# Side-chain swaps in an antibody Fv against CdiI

The target was the ribonuclease toxin immunity protein CdiI from *Stenotrophomonas*.

Target sequence: MIMLSLFEAYDDRDPQWVAKAYFDRIYELGIFVRVVGQLSSGNGYGVDGAYCAFPDPDSFYEEDRFEGVRFIYGQGDGAETLFLSGAEFFALMEAACKSYVESAGEGGVELIKIISESPLR

Starting Fv, numbered sequentially along each chain: VH: QVQLQQPGAEVVKPGASVRLSCKASGYTFTDDYMNWVKQRPGQGLEWIGNIDPEDGDTNHNEKFKSKATLTADTSSSTAYMQLSSLTSDDSAVYYCARFDTEEYLMDYWGQGTTLTVSS VL: DVQMTQSPASLSVSVGETVTITCRASENIHFLLAWYQQKQGKSPQLLVYAPLGMAAGVPSRFSGSGSGTQYSLKINSLQSEDFGSYYCQHFDKSSATFGSGTKLEIK

The two are predicted to dock like this:
């Protein structure tokens, strides 16, 4: 059995491990291209134990008025939070896209369109 | 069976204007951008600009913004490029090329029109 | 405005050798780069929209790679039909910029 992941050889000392785990999770679930399409448009996506959110500076709620892009990975008390700058987020998402196309052998055209049309670039 | 048809040659005098044509067939003309590319003899490729035939919106390489005017006639599926105030530096092969918005690539090119600016 | 620096300008090599052609962009171009081959007297042909894909019918000896500001086209086991000029191109719907080109000559 081969475990497929987009990011190799990281652990909890990697400053971006929470975000890398998020992208690996959506890859494992078979929803990578669809979710990247949402994220590239500034729309968050969450699945049990793996969440990515964008700030809402006009939100009534303080927790929505953060800087950067927020990732949460893990369950309950073991969940870890990471904030990336917009630039760090987009660079990591691009790295995930490159690894995805190399691993899956498909999706390159759709991901090029997603990247080209993203307002977050 | 996408085809982009261009006249093979045009000969014009310095100081004049010329309108080069690119007739498209085999796809929905208004779905894709049409690009224009210049190549002087023995030189590389230079992007001139493009046009969205659906609404006539254009983009230009700044070098060519005052030189080239891009239009499209959707009734004939033909893109046009007018080059003004011609000089010998404008002598080149001019290609049209489709940017396929579904495949996200410049996949079909015309055969090119060789423009000669000669006294 | 994105500027593309392509190298080398020319290269003379033998059949069977491996060549690498590079393009450097003046800013991050986010994988939006294609490679074209142009044979003398003909229109350019798309080879690769690297690193995320290959054009249909392109031999497997061609590969594109890169990210950010630096991209490469690699040709393994060069064949005699591979001679010609090669161009990188940064692209999107609203703009395009070609590299200066690489003339590949077969010894």
């Amino acid at each position: 059995m081969i475990m497929l992941s987009l990011f190799e050889a990281y652990d909890d000392r990697d400053p971006q491990w929470v975000a890398k785990a998020y992208f690996d999770r959506i890859y494992e679930l078979g929803i990578f291209v669809r979710v990247v399409g949402q994220l590239s448009s500034g729309n968050g996506y969450g699945v049990d134990g793996a969440y990515c959110a964008f700030p809402d500076p006009d939100s009534f709620y303080e927790e929505d008025r953060f800087e950067g892009v927020r990732f949460i990975y893990g369950q309950g008390d073991g969940a870890e939070t990471l904030f990336l700058s917009g630039a760090e987020f987009f660079a990591l998402m691009e790295a995930a896209c490159k690894s995805y196309v190399e691993s899956a052998g498909e999706g390159g055209v759709e991901l090029i369109k997603i990247i080209s049309e993203s307002p977050l670039r | 069976q996408v085809q982009l048809q261009q006249p093979g040659a045009e000969v014009v005098k310095p100081g004049a204007s010329v309108r080069l044509s690119c007739k498209a067939s085999g796809y929905t003309f208004t779905d894709d951008y049409m690009n224009w590319v210049k190549q002087r003899p023995g030189q590389g490729l230079e992007w001139i600009g493009n046009i969205d035939p659906e609404d006539g919106d254009t983009n230009h390489n700044e070098k060519f913004k005052s030189k080239a005017t891009l239009t499209a006639d959707t009734s004939s599926s033909t893109a046009y490029m007018q080059l003004s105030s011609l000089t010998s530096d404008d002598s080149a092969v001019y290609y049209c090329a489709r940017f396929d918005t579904e495949e996200y690539l410049m996949d079909y090119w015309g055969q090119g029109t060789t423009l000669t600016v000669s006294s | 405005d994105v500027q593309m620096t392509q190298s080398p300008a020319s290269l003379s090599v033998s059949v069977g050798e491996t060549v690498t052609i590079t393009c450097r962009a003046s800013e991050n171009i986010h994988f939006l780069l294609a490679w074209y081959q142009q044979k003398q007297g003909k229109s350019p042909q798309l080879l690769v929209y690297a690193p995320l894909g290959m054009a249909a019918g392109v031999p497997s000896r061609f590969s594109g790679s890169g990210s950010g500001t630096q991209y490469s086209l690699k040709i393994n086991s060069l064949q005699s039909e591979d001679f010609g000029s090669y161009y990188c191109q940064h692209f999107d719907k609203s703009s395009a910029t070609f590299g200066s080109g690489t003339k590949l000559e077969i010894k």

All structures and outcomes described here were predicted by computation, and none was checked by experiment.

## Heavy-chain Tyr104 to His

The first mutant changed heavy-chain Tyr104 to His in CDR-H3. The tyrosine lay against target Ile112, Lys113 and Ser116 and hydrogen-bonded to the serine.

The result was a predicted loss, so the starting design remained the parent sequence. Histidine kept the bond to target Ser116 and added one to Glu117, while heavy-chain Glu103 met target Val109. The smaller ring no longer reached target Ile112, however, and that nonpolar contact may have been worth more than the extra bond.

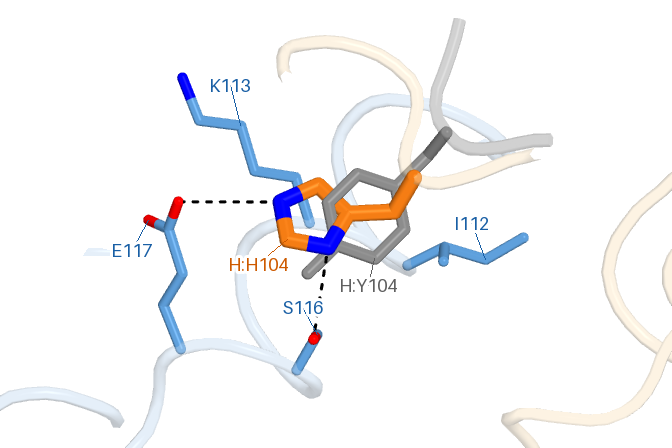
Heavy-chain Tyr104 to His, with the old side chain in gray, the new one in orange, and target Ile112, Lys113, Ser116 and Glu117 in blue. Dashes in these pictures mark polar contacts in a single prediction; the description keeps to bonds found in a majority of the models.

## Light-chain Phe91 to Tyr

Swapping light-chain Phe91 to Tyr added a hydroxyl to a CDR-L3 ring that rested on target Ile112.

This was predicted to be very harmful. The Fv could no longer be placed reliably on the target. Possibly the hydroxyl found neither room nor a hydrogen-bond partner.

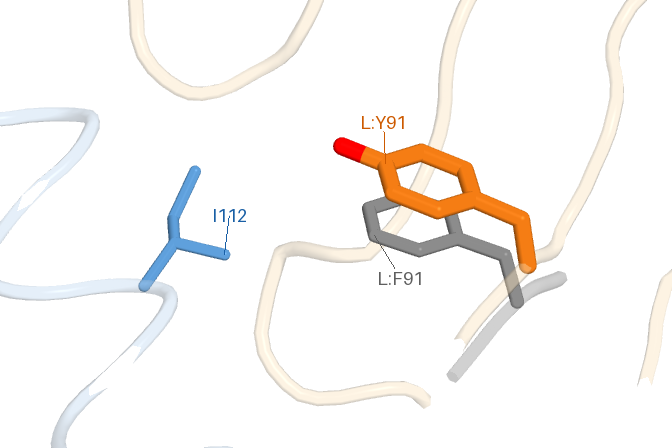
Light-chain Phe91 to Tyr, beside target Ile112.

## Light-chain Phe91 to Asn

The swap of light-chain Phe91 to Asn replaced the same ring on target Ile112 with a short amide.

A large predicted loss followed, again without a dependable model of the complex. Both replacements brought polar groups, which suggested that the site preferred a wholly nonpolar side chain.

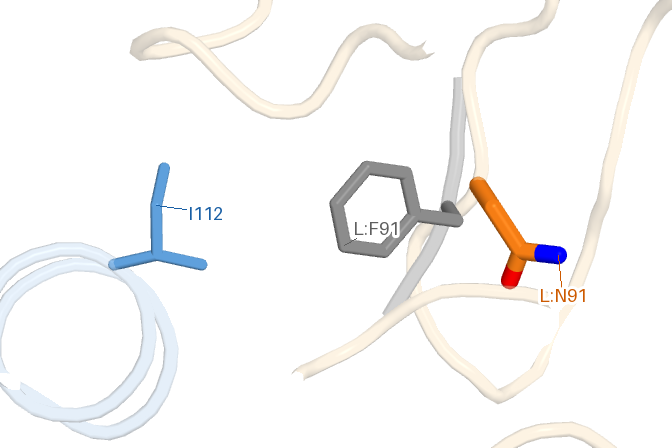
Light-chain Phe91 to Asn, shown with target Ile112.

## Light-chain Leu32 to Met

In CDR-L1, light-chain Leu32 to Met altered a side chain that touched target Ser116.

The mutant showed a predicted loss. Methionine touched the same serine, so the contacts did not explain the difference.

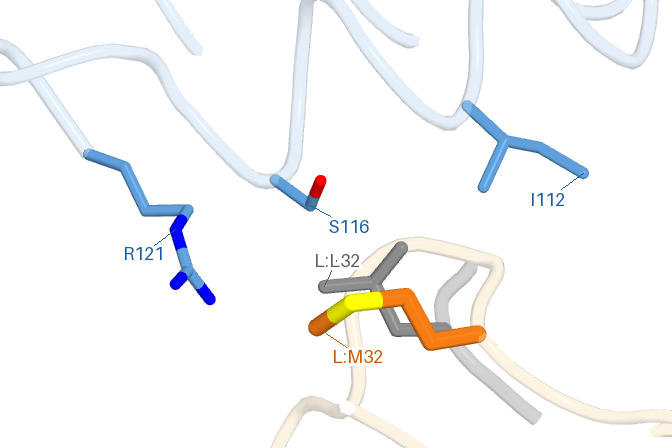
Light-chain Leu32 to Met, near target Ile112, Ser116 and Arg121.

## Light-chain Pro51 to Phe

Light-chain Pro51 to Phe put an aromatic ring into CDR-L2, where proline had touched only target Lys98.

The swap brought a large predicted gain and entered the parent sequence. Phenylalanine reached target Cys97, Lys98, Val101, Gly108, Leu111, Ile112 and Ile115, and made a backbone hydrogen bond with Lys98. Light-chain Leu52 traded target Val101 and Ile112 for Val109, and heavy-chain Thr101 and Glu102 gained backbone hydrogen bonds with target Lys113. The likeliest source of the gain was that the ring filled a largely hydrophobic pocket between two helical stretches, shielding it from water.

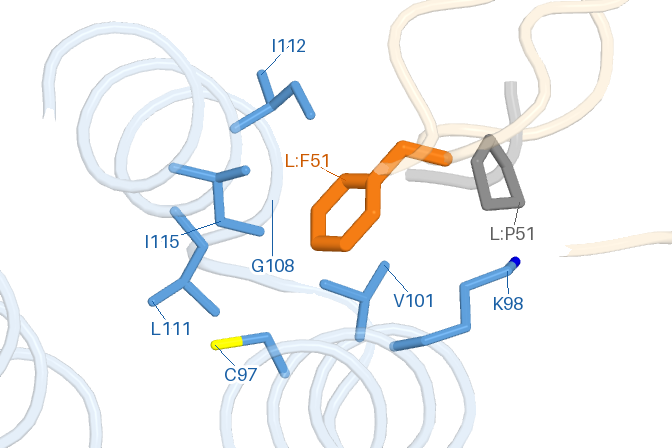
Light-chain Pro51 to Phe, among target Cys97, Lys98, Val101, Gly108, Leu111, Ile112 and Ile115.

## Light-chain Phe31 to Trp

Light-chain Phe31 to Trp enlarged a CDR-L1 ring that, in the new parent sequence, leaned on target Glu94 and Lys98.

The outcome was a predicted loss. Tryptophan kept only target Lys98, and light-chain Phe51 lost its backbone bond and its contact with target Gly108. Light-chain Ala50 and Leu52 replaced Leu32 against target Ile112. The bulkier indole probably disturbed the fit of its neighbours.

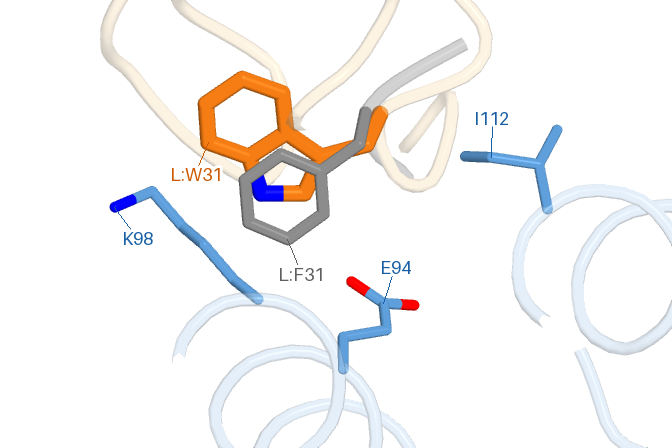
Light-chain Phe31 to Trp, with target Glu94, Lys98 and Ile112.

## Light-chain Phe51 to Met

Light-chain Phe51 to Met substituted a flexible nonpolar chain for the ring in the target pocket around Val101, Leu111 and Ile112.

The swap was predicted to be harmful. Methionine reached only target Cys97, Lys98 and Ile112, and its slimmer shape presumably left part of the pocket empty.

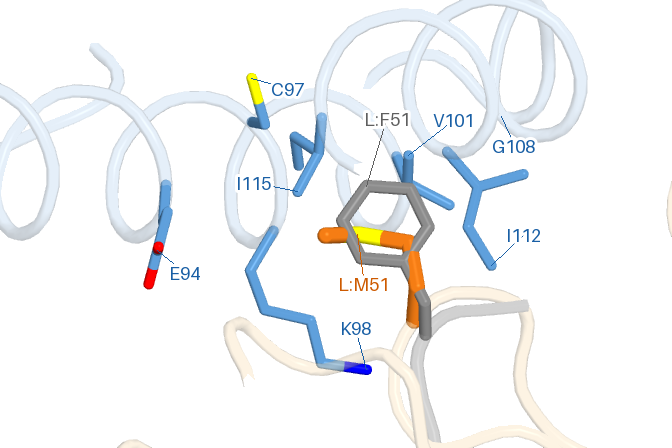
Light-chain Phe51 to Met, among target residues including Cys97, Lys98, Val101 and Ile112.

## Light-chain Phe31 to His

With light-chain Phe31 to His, a smaller, more polar ring replaced the one lying on target Glu94 and Lys98.

This gave a predicted loss. The Fv sat differently on the target, and histidine made no lasting contact. Together with the tryptophan result, this suggested that phenylalanine best matched the aliphatic stems of those two charged target residues.

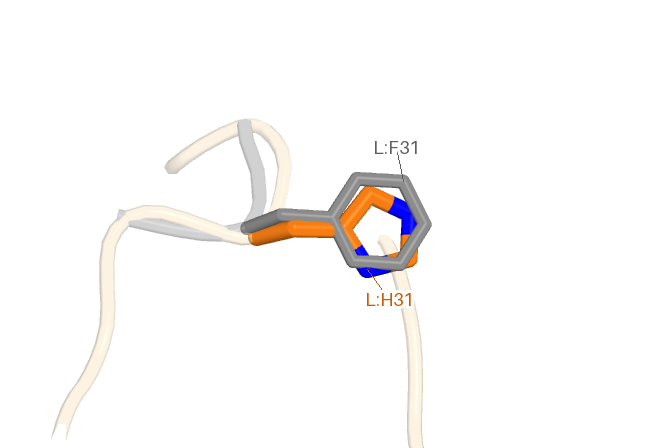
Light-chain Phe31 to His, with the old binder laid onto the new pose and no target residue close enough to be drawn.

## Light-chain Phe51 to Thr

Light-chain Phe51 to Thr exchanged the ring bridging target Val101 and Ile112 for a short, branched side chain bearing a hydroxyl.

The predicted loss was large, and no trustworthy arrangement of the complex emerged. Threonine was probably both too small and too polar for the pocket.

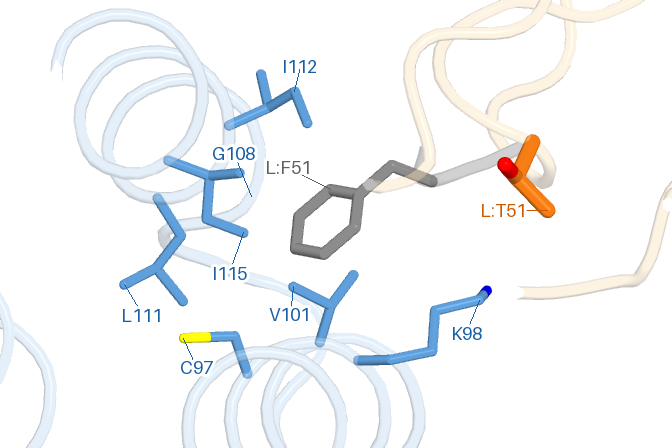
Light-chain Phe51 to Thr, with the mutant laid onto the earlier design's pose near target Lys98, Val101, Leu111 and Ile112.

## Light-chain Phe51 to Gln

Light-chain Phe51 to Gln offered a longer, amide-tipped side chain where the ring had touched target Leu111, Ile112 and their neighbours.

It was predicted to be severely harmful. Glutamine formed no persistent contact, while light-chain Ala50 and Leu52 settled on target Ile112, the leucine leaving target Val109. Burying an amide costs its hydrogen bonds to water, which this pocket seemed unable to replace.

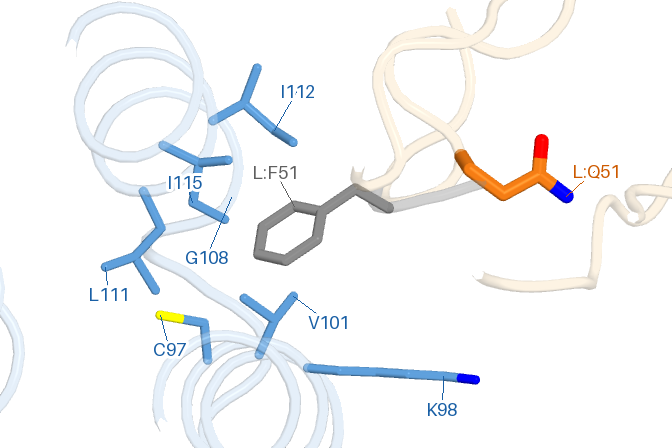
Light-chain Phe51 to Gln, with target residues including Lys98, Val101, Leu111 and Ile112.

## Light-chain Phe51 to Leu

In the mutant light-chain Phe51 to Leu, a branched hydrocarbon stood in for the ring that spanned the target pocket from Cys97 to Ile115.

A predicted loss resulted. Leucine held target Lys98, Leu111 and Ile112, and light-chain Leu32 and Phe91 picked up target Ile115 and Ile112, respectively. Like methionine, it appeared to offer suitable chemistry but too little surface.

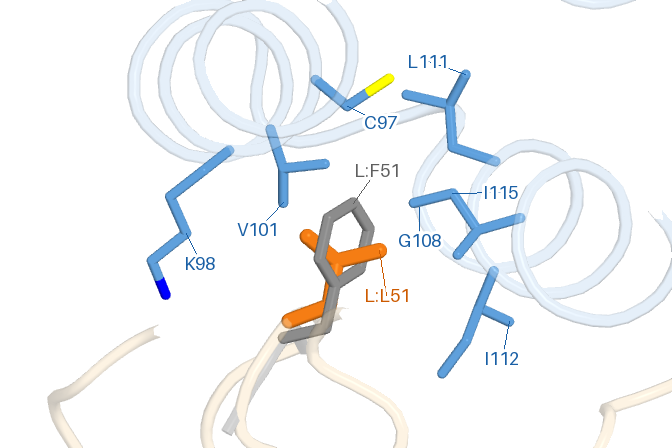
Light-chain Phe51 to Leu, amid target residues including Lys98, Leu111, Ile112 and Ile115.

## Light-chain Phe51 to Tyr

Light-chain Phe51 to Tyr added a hydroxyl to the ring lodged among target Cys97, Val101, Leu111 and Ile112.

That one group caused a large predicted loss. Tyrosine touched only target Lys98, and light-chain Leu52 returned from target Val109 to Val101 and Ile112, much as in the starting design. The hydroxyl's length or polarity apparently kept the ring out of the pocket.

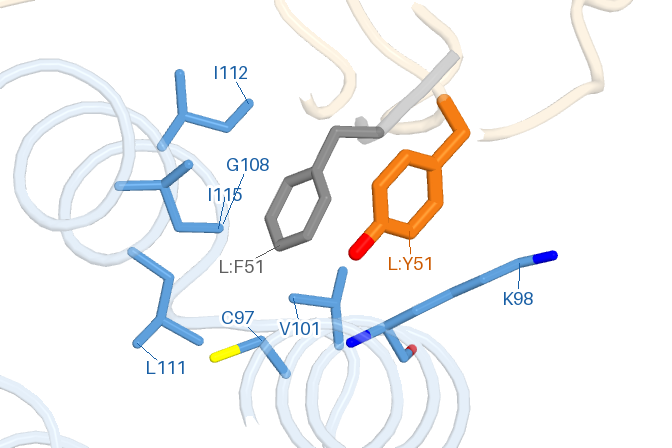
Light-chain Phe51 to Tyr, shown with target residues including Cys97, Lys98, Val101 and Ile112.

## Heavy-chain Glu103 to Leu

Heavy-chain Glu103 to Leu removed a negative charge from a CDR-H3 position that only grazed target Val109.

The change was predicted to be harmful. Leucine also merely brushed the valine, and heavy-chain Thr101 and Glu102 lost their backbone bonds with target Lys113. Light-chain Ala50 and Leu52 took over from Leu32 on target Ile112. The swap may have unsettled the loop without burying any useful surface.

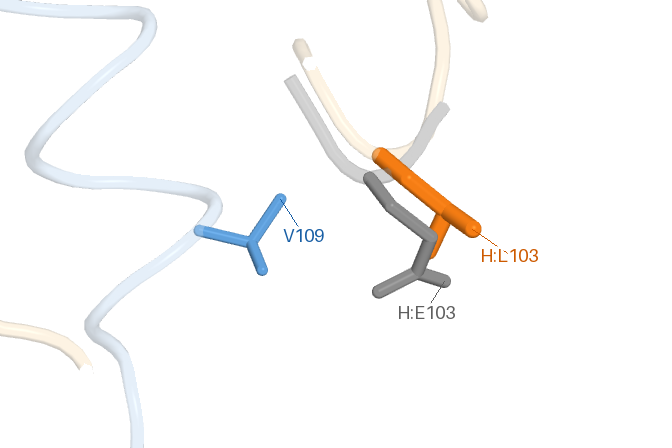
Heavy-chain Glu103 to Leu, near target Val109.

## Light-chain Phe51 to Arg

Light-chain Phe51 to Arg introduced a long, positive side chain where the ring had met target Lys98 and the nonpolar residues beside it.

The mutant suffered a large predicted loss, and its position on the target was left uncertain. A charge would probably be costly to bury here, especially next to a lysine.

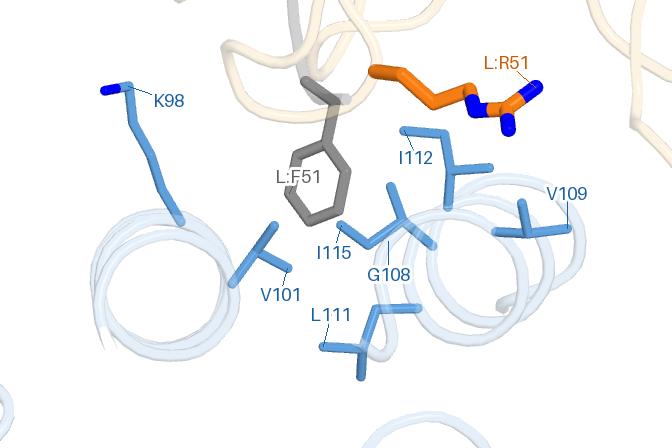
Light-chain Phe51 to Arg, with target residues including Lys98, Val101, Leu111 and Ile112.

## Light-chain Leu52 to Phe

Light-chain Leu52 to Phe placed a second ring in CDR-L2, where leucine had rested on target Gly108 and Val109.

This produced a predicted gain, and the mutant became the parent sequence. The new ring lay against target Lys98, light-chain Ala50 took over target Gly108 and Val109, and light-chain Phe91 regained target Ile112. The backbone bonds of light-chain Phe51 and heavy-chain Thr101 and Glu102 disappeared. Better packing plausibly outweighed them, and the model evidently did not require those bonds.

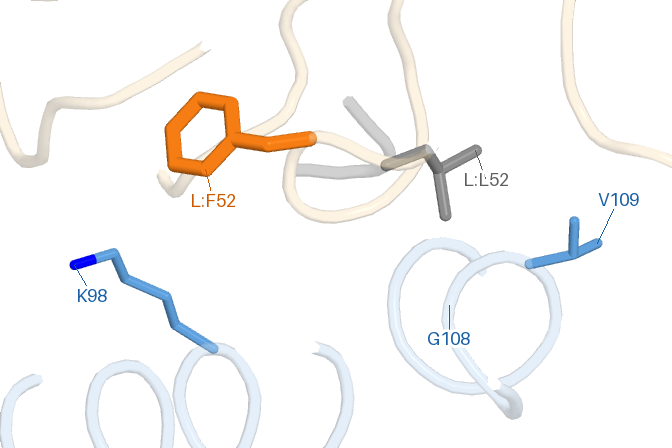
Light-chain Leu52 to Phe, beside target Lys98, Gly108 and Val109.

## Light-chain Tyr49 to Met

Light-chain Tyr49 to Met changed a framework residue that made only glancing contact with target Val109.

The swap was predicted to be very harmful and was not kept. Methionine found no stable contact, light-chain Ala50 moved from target Gly108 and Val109 to Ile112, and light-chain Leu32 lost that isoleucine. The tyrosine may have served mainly to support the neighbouring CDR-L2 loop.

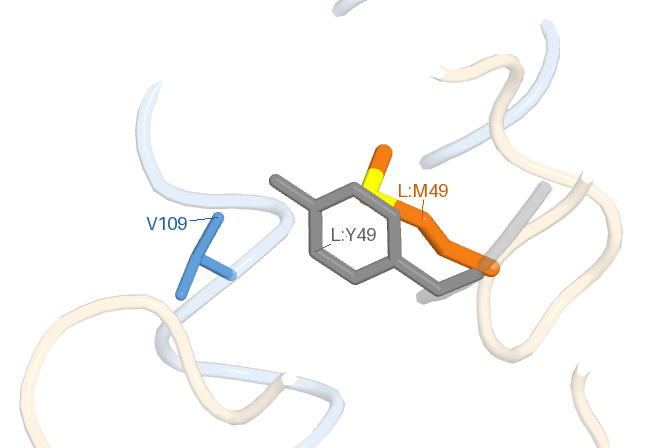
Light-chain Tyr49 to Met, near target Val109.

## The resulting Fv

The best design carried two light-chain swaps, Pro51 to Phe and Leu52 to Phe. It represented a large predicted gain over the start, and its interface was modelled with confidence.

Final sequence: VH: QVQLQQPGAEVVKPGASVRLSCKASGYTFTDDYMNWVKQRPGQGLEWIGNIDPEDGDTNHNEKFKSKATLTADTSSSTAYMQLSSLTSDDSAVYYCARFDTEEYLMDYWGQGTTLTVSS VL: DVQMTQSPASLSVSVGETVTITCRASENIHFLLAWYQQKQGKSPQLLVYAFFGMAAGVPSRFSGSGSGTQYSLKINSLQSEDFGSYYCQHFDKSSATFGSGTKLEIK

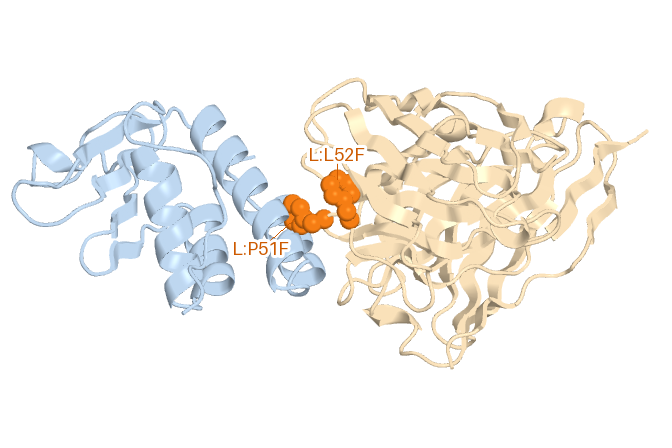
The whole final complex, with the target in pale blue, the binder in pale orange and the side chains that differ from the start as orange spheres.

## What the predictions favored

The predictions favored nonpolar packing on the target's helical surface around Lys98 and Ile112. The anchor was light-chain Phe51, set among target Cys97, Lys98, Val101, Leu111 and Ile112. Leucine and methionine were poorer there, and polar or charged side chains, even tyrosine, were much poorer.

Around that anchor, phenylalanine was preferred at light-chain position 52 against target Lys98, at position 31 against target Glu94 and Lys98, and at position 91 against target Ile112. Light-chain Leu32 and heavy-chain Tyr104 covered target Ile112 and Ser116, with the tyrosine hydrogen-bonded to the serine. Light-chain His30 bonded to target Glu94 and touched Phe90 and Arg121, but was never varied.

The predictions argued against adding polarity at light-chain positions 51 and 91, resizing light-chain Phe31, or giving up nonpolar contact for an extra hydrogen bond. They also favored keeping light-chain Tyr49 and heavy-chain Glu103, although both scarcely reached the target.